Mutational analysis of a minibinder to a bacterial DUF4442 domain-containing protein

The starting design was a 71-residue minibinder that laid four β-strands against a helical surface of its target, a bacterial DUF4442 domain-containing protein.

Target sequence, possibly one domain of the full protein: MNRLSKVMRQIERLPSGLQPTVRSFILGKIIRFAGTASCRVETLRPETCVIRLKNRRKVQNHIGSVHAAAMALLAESATGFMTGMTVPDDRILVIRSMELTYLKRASGDMTAVASFSEEQLEYVRNTPKGDITVPVVITDETGTETVKAEMIWAWTPKKK

Starting binder sequence: HHHIIRTSEFEVDVRLRKLPDGSHAATLTVVIEFHDHSDDGDDEVEREEYVFFLHFTPEGKTSAVLEKRPN

The binder's first strand ran along the target's N-terminal helix, from Leu4 to Arg13. The other strands covered a largely hydrophobic patch that included target Leu14, Leu18, Val22, Phe25 and Ile26, and binder Glu48 formed a salt bridge with target Arg32. All structures were predicted, and every effect came from comparing computed interface scores, not from measurement. Each variant was built on the best design so far, the incumbent, and judged against it.

The first variant changed binder phenylalanine 52, which lay against target Phe25 from the third strand, to arginine. The mutation was predicted to be neutral and was not kept. Arg52 still met Phe25, suggesting that its long side chain could stand in for the ring.

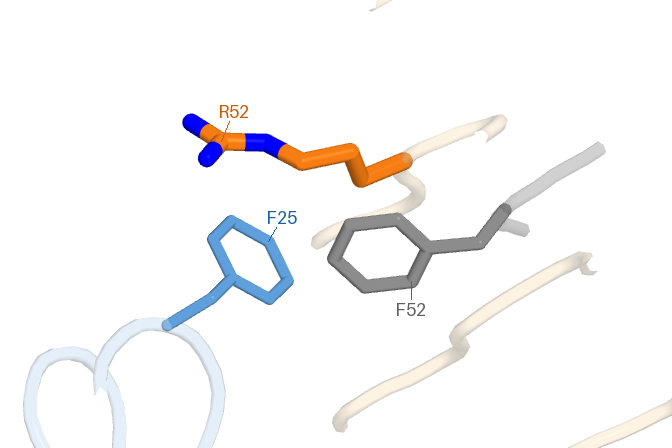
Phenylalanine 52 to arginine beside target Phe25, with the old side chain in gray, the new one in orange and the target in blue. These views use one predicted model apiece and draw its polar contacts as dashes; some don't hold up in repeat predictions, and the text doesn't count them.

Binder valine 14 to glutamine was combined with tyrosine 50 to isoleucine. Val14, in the first strand, had touched target Gln10 and Arg13, with a backbone hydrogen bond to the latter, while Tyr50, in the third, had covered target Phe25 and Lys29. The modelled interaction got weaker, and the pair was dropped. The binder could not be placed reliably, so neither mutation could be singled out as the cause.

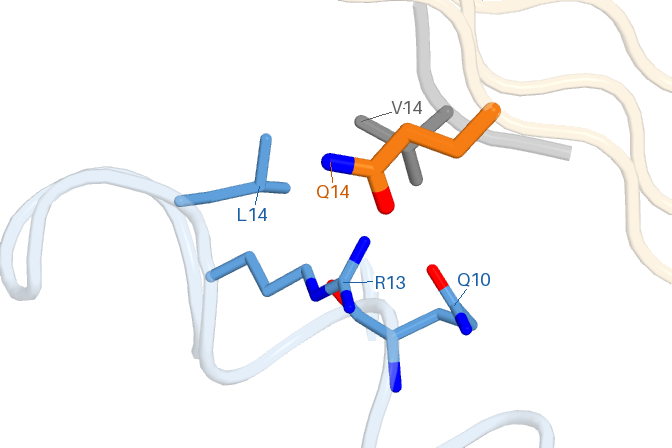
Valine 14 to glutamine, with target Gln10, Arg13 and Leu14.

In the binder's fourth strand, leucine 66, another neighbour of target Phe25, was changed to glutamate. This made no appreciable difference to the prediction, and leucine stayed. Glu66 only grazed target Lys29, while binder Val12 gained a backbone hydrogen bond to target Gln10. The leucine's contact appeared dispensable, perhaps because other binder residues also covered Phe25.

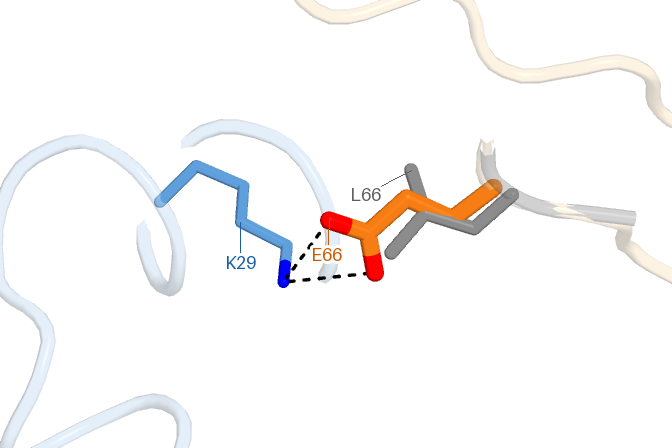
Leucine 66 to glutamate near target Lys29, with the old binder superimposed on the new pose.

Aspartate 39, in a binder loop with no persistent target contact, was mutated to lysine. The charge reversal was expected neither to help nor to hurt, and was set aside. Lys39 found no lasting partner either, which probably explained the indifference.

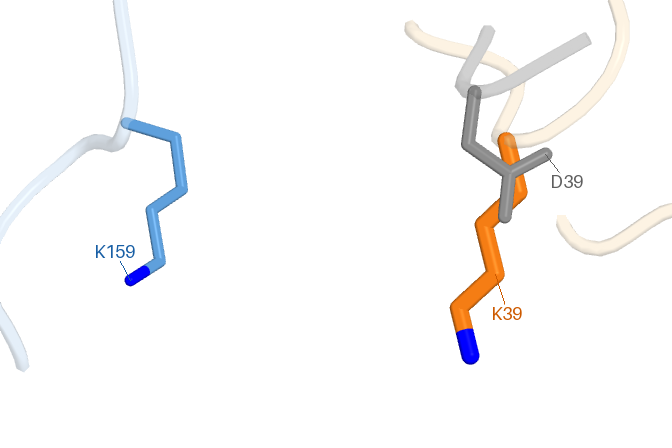
Aspartate 39 to lysine, with target Lys159.

Phenylalanine 10 to tryptophan enlarged a first-strand binder residue that rested on target Leu4, Val7 and Ile30. The modelled interaction was about as strong as before, and the incumbent stood. Trp10 kept Leu4 and Ile30 but exchanged Val7 for target Arg3, apparently an even trade.

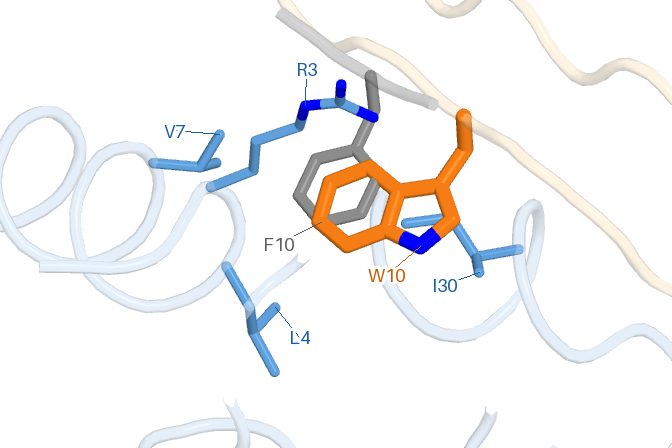
Phenylalanine 10 to tryptophan among target Arg3, Leu4, Val7 and Ile30.

In the second strand, binder isoleucine 32, which contacted target Lys29, became leucine. The predicted effect was neutral, so isoleucine was retained. Leu32 made the same contact, as might be expected of a nonpolar side chain of equal size.

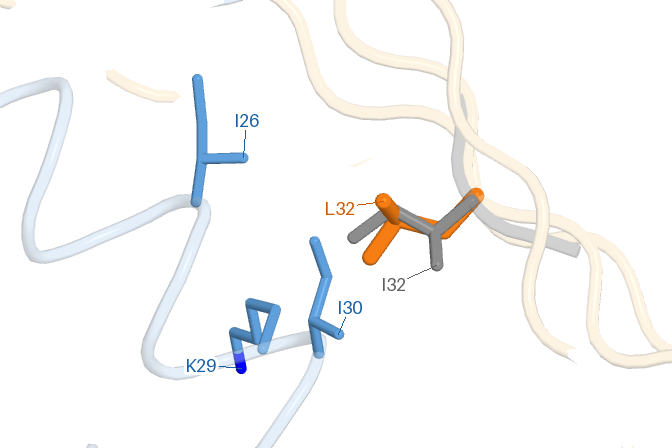
Isoleucine 32 to leucine, with target Ile26, Lys29 and Ile30.

Binder valine 12, which sat on target Val7 from the first strand, was changed to leucine. Predicted binding was essentially unchanged, and the mutation was not adopted. Leu12 reached target Val7, Gln10 and Ile11 and made a backbone hydrogen bond to Gln10, while binder Leu28 picked up target Leu14. The contacts did not explain why this broader packing brought no advantage.

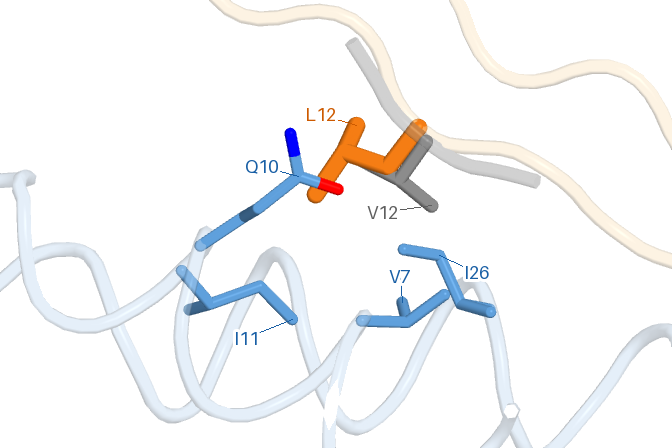
Valine 12 to leucine, with target Val7, Gln10, Ile11 and Ile26.

Serine 8 to valine altered a first-strand binder residue that only brushed target Ile30. The mutation was predicted to be beneficial, and this variant became the incumbent. Val8 lightly touched target Arg3 and Ile30, and binder Ile32 now also settled against Ile30. Valine is nonpolar and favors β-strands, so it may have steadied the strand while suiting this hydrophobic neighbour better than a hydroxyl did.

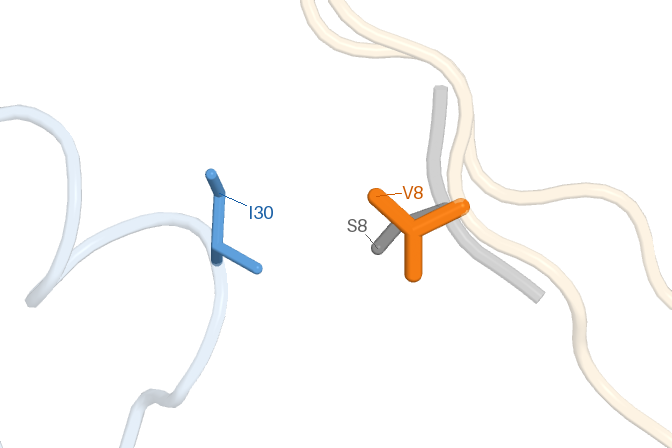
Serine 8 to valine beside target Ile30.

Binder phenylalanine 10 to serine was then paired with phenylalanine 34 to isoleucine. Phe10 had contacted target Arg3, Leu4, Val7 and Ile30, and second-strand Phe34 had skimmed target Lys29, Ile30 and Arg32. Together the mutations were expected to hurt, and both were discarded. Ser10 retained only Ile30, and Ile34 only a faint contact with Arg32. Binder Glu9 gained target Arg3, but binder Ile32 lost target Ile30. Reduced hydrophobic cover was a plausible cause, although the share of each mutation was unresolved.

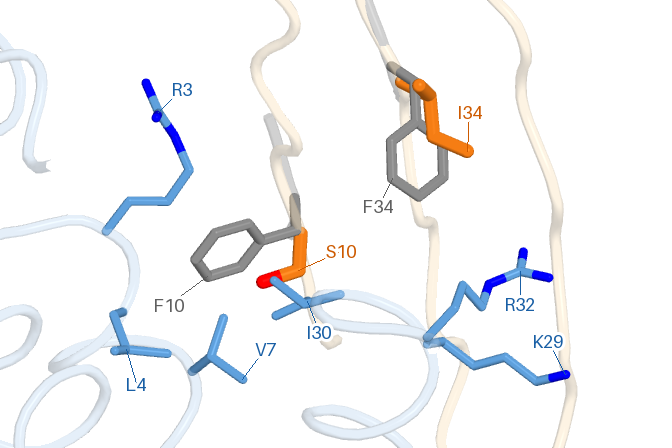
Phenylalanine 10 to serine and phenylalanine 34 to isoleucine, with target Arg3, Leu4, Val7, Lys29, Ile30 and Arg32.

Glutamate 48, the binder's third-strand salt-bridge partner for target Arg32, was mutated to lysine. The change was predicted to be deleterious, and glutamate remained. Lys48 had no consistent target contact, and packing was lost between binder Val14 and target Arg13 and between binder Ile32 and target Ile30. The likely reason was that an attractive charge pair had given way to a positive charge facing an already basic region.

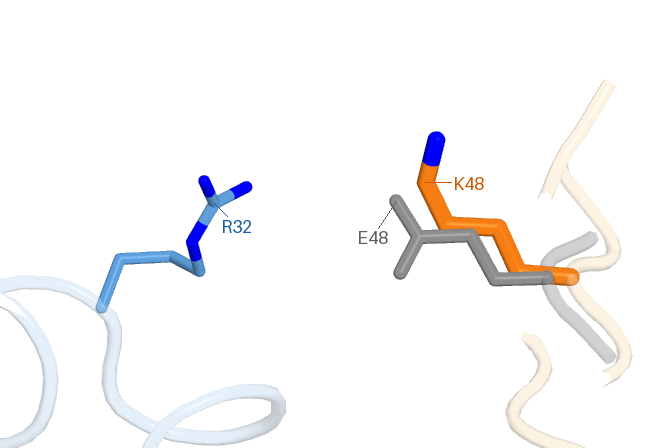
Glutamate 48 to lysine, with target Arg32.

Binder alanine 26, a second-strand residue in marginal contact with target Leu14, was replaced by arginine. A weaker modelled interaction left the incumbent in place. No dependable bound arrangement emerged, so any explanation was tentative, but a long, charged side chain may have been hard to accommodate beside the leucine.

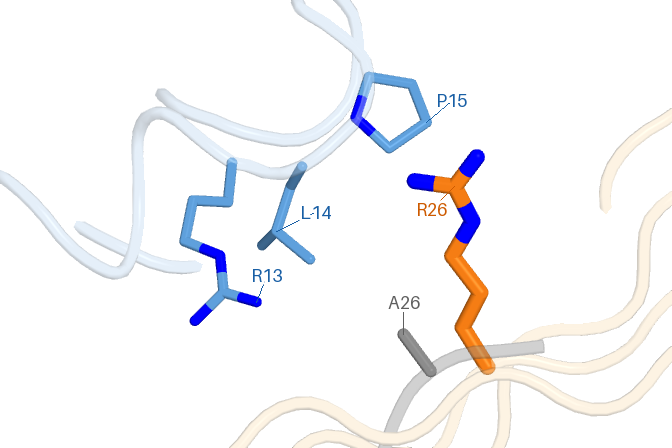
Alanine 26 to arginine, with target Arg13, Leu14 and Pro15.

Valine 14 to arginine returned to the binder position that lay against target Gln10 and Arg13. This mutation was expected to hurt and was not carried forward. Arg14 still packed against Arg13, but brought like charges close together. Their repulsion probably outweighed a new contact between binder Phe52 and target Val22.

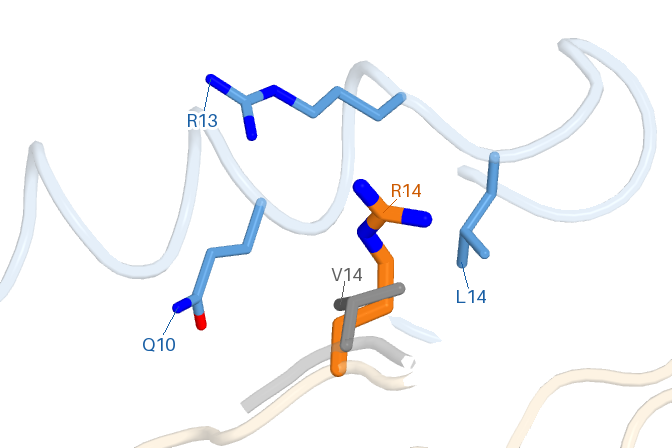
Valine 14 to arginine, with target Gln10, Arg13 and Leu14.

Binder valine 12, still resting on target Val7, was shortened to alanine. The modelled interaction got stronger, and Ala12 joined Val8 in the incumbent. Alanine preserved the Val7 contact, while binder Val14 gained a backbone hydrogen bond to target Gln10 and packing against target Leu14. The smaller side chain may have let the strand seat differently on the helix. Simple crowding was an unlikely explanation, since the larger leucine had been tolerated in the starting design.

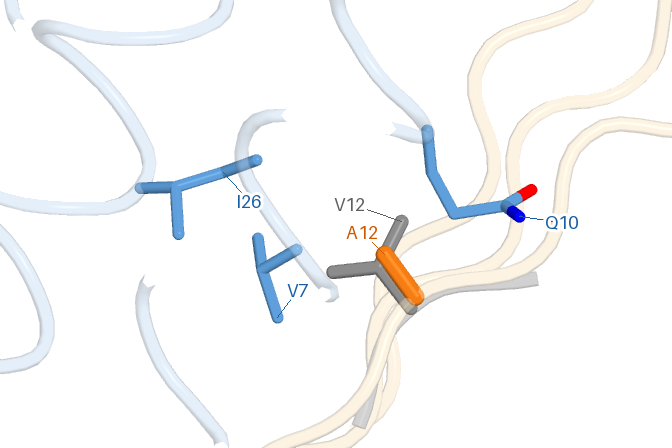
Valine 12 to alanine, with target Val7, Gln10 and Ile26.

Binder phenylalanine 10 to isoleucine and valine 14 to leucine were made together. Phe10 had touched target Arg3, Leu4, Val7 and Ile30, and Val14 had touched target Gln10, Arg13 and Leu14, with backbone hydrogen bonds to Gln10 and Arg13. The pair was predicted to be beneficial, and both entered the incumbent. Ile10 contacted only Arg3 and Val7, and the new leucine met target Arg13 and Leu14 without the hydrogen bonds. Elsewhere, however, binder Phe34 closed onto target Ile30 and binder Phe52 onto target Ile26. The benefit may have come from a better fit of the sheet as a whole, and could not be assigned to either mutation.

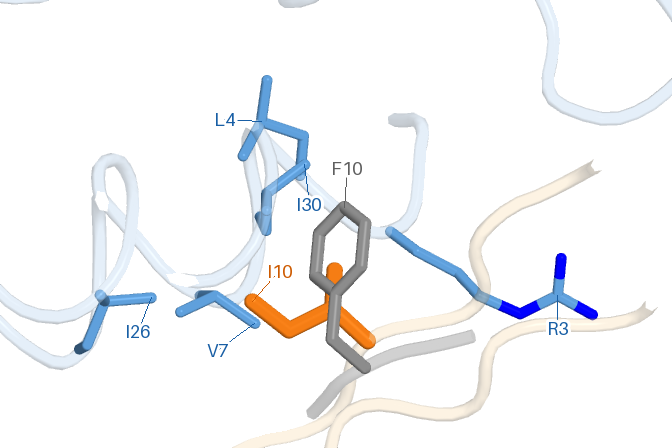
Phenylalanine 10 to isoleucine, with target Arg3, Leu4, Val7, Ile26 and Ile30.

In the third strand, binder phenylalanine 56, which by then leaned only on target Pro15, was changed to tryptophan. The mutation was expected to help and was carried forward. Trp56 spanned Leu14 and Pro15 in a target loop and Leu18 in the following helix. Binder Leu54 also reached Leu18, and binder Leu14 gained packing and a backbone hydrogen bond with target Gln10. The broader indole ring probably covered this nonpolar patch more completely.

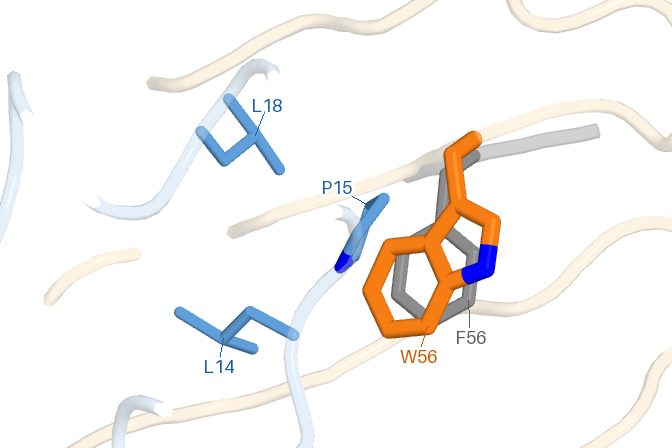
Phenylalanine 56 to tryptophan, with target Leu14, Pro15 and Leu18.

Leucine 54 to aspartate changed the nearby binder residue lying on target Leu14 and Leu18. The predicted effect was deleterious, so leucine was kept. Aspartate stayed against both target leucines, where burying a carboxylate was probably costly. Binder Ala12 and Leu14 lost their backbone hydrogen bonds to target Gln10, and binder Glu11 lost a salt bridge to target Arg3. New packing of binder Ala12 on Gln10 and of binder Thr62 on target Pro15 evidently did not compensate.

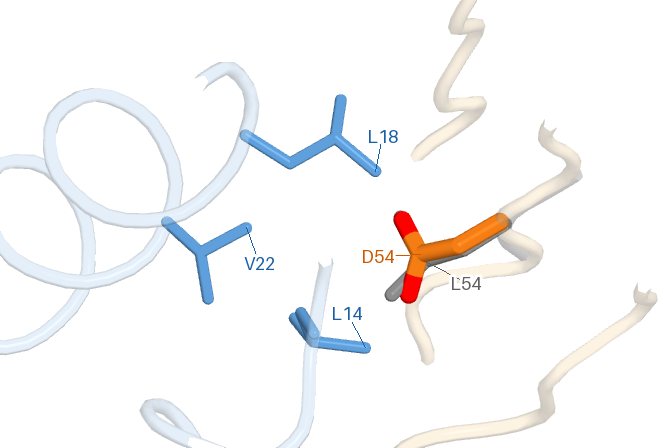
Leucine 54 to aspartate, with target Leu14, Leu18 and Val22.

Binder leucine 54, against the same target leucines, was also changed to methionine. The modelled interaction held about level, and the incumbent was unchanged. Met54 maintained both contacts, suggesting that hydrophobic character mattered more here than exact shape.

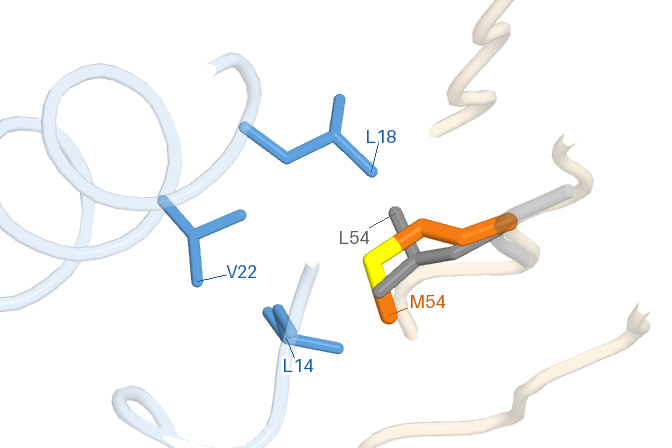
Leucine 54 to methionine, with target Leu14, Leu18 and Val22.

Binder leucine 14, which contacted target Gln10, Arg13 and Leu14 and made a backbone hydrogen bond to Gln10, was mutated to isoleucine. This was predicted to be neutral and was not retained. Ile14 kept target Arg13 and Leu14 but let go of Gln10, and the salt bridge from binder Glu11 to target Arg3 disappeared. A contact gained between binder Leu16 and target Arg13 may have offset these losses.

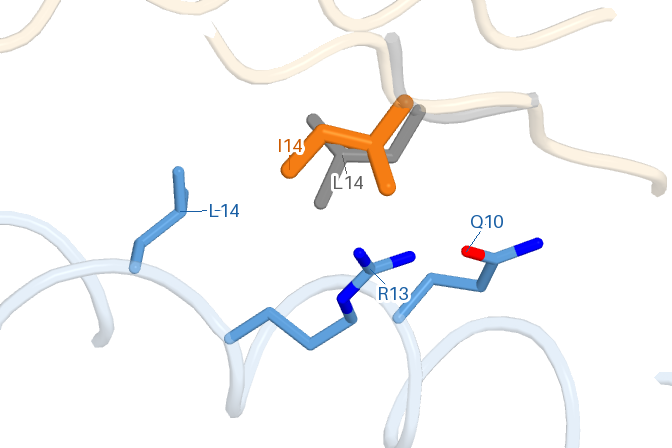
Leucine 14 to isoleucine in the binder, with target Gln10, Arg13 and Leu14.

The best design overall combined serine 8 to valine, phenylalanine 10 to isoleucine, valine 12 to alanine, valine 14 to leucine and phenylalanine 56 to tryptophan. Its modelled interaction was far stronger than that of the starting design, and its interface was predicted with confidence.

Final binder sequence: HHHIIRTVEIEADLRLRKLPDGSHAATLTVVIEFHDHSDDGDDEVEREEYVFFLHWTPEGKTSAVLEKRPN

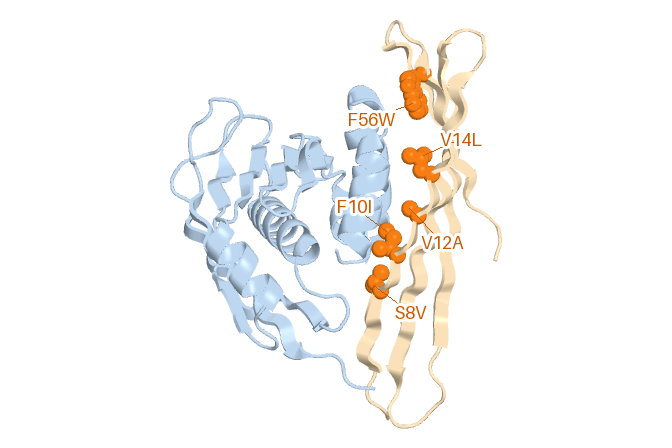
The final complex, with the target in pale blue, the binder in pale orange and the side chains that differ from the start as orange spheres.

Taken together, the predictions favored a largely nonpolar sheet face supported by acidic partners for the target's arginines. Along the binder's first strand, they favored valine at position 8, alanine at 12, and isoleucine at 10 together with leucine or isoleucine at 14. Over target Leu14, Pro15 and Leu18, they favored tryptophan at binder position 56 and a hydrophobic leucine or methionine at 54. Binder Tyr50 and Phe52 covered target Phe25, although position 52 tolerated arginine, and binder Val30 and Ile32 met target Ile26 and Ile30. Glutamate was preferred to lysine at binder position 48, opposite target Arg32, and binder Glu11 made a similar but untested pairing with target Arg3. The predictions argued against positive charge at binder positions 14, 26 and 48 and negative charge at 54. Less certainly, because the mutations came in pairs, they also argued against serine at 10 with isoleucine at 34, and glutamine at 14 with isoleucine at 50.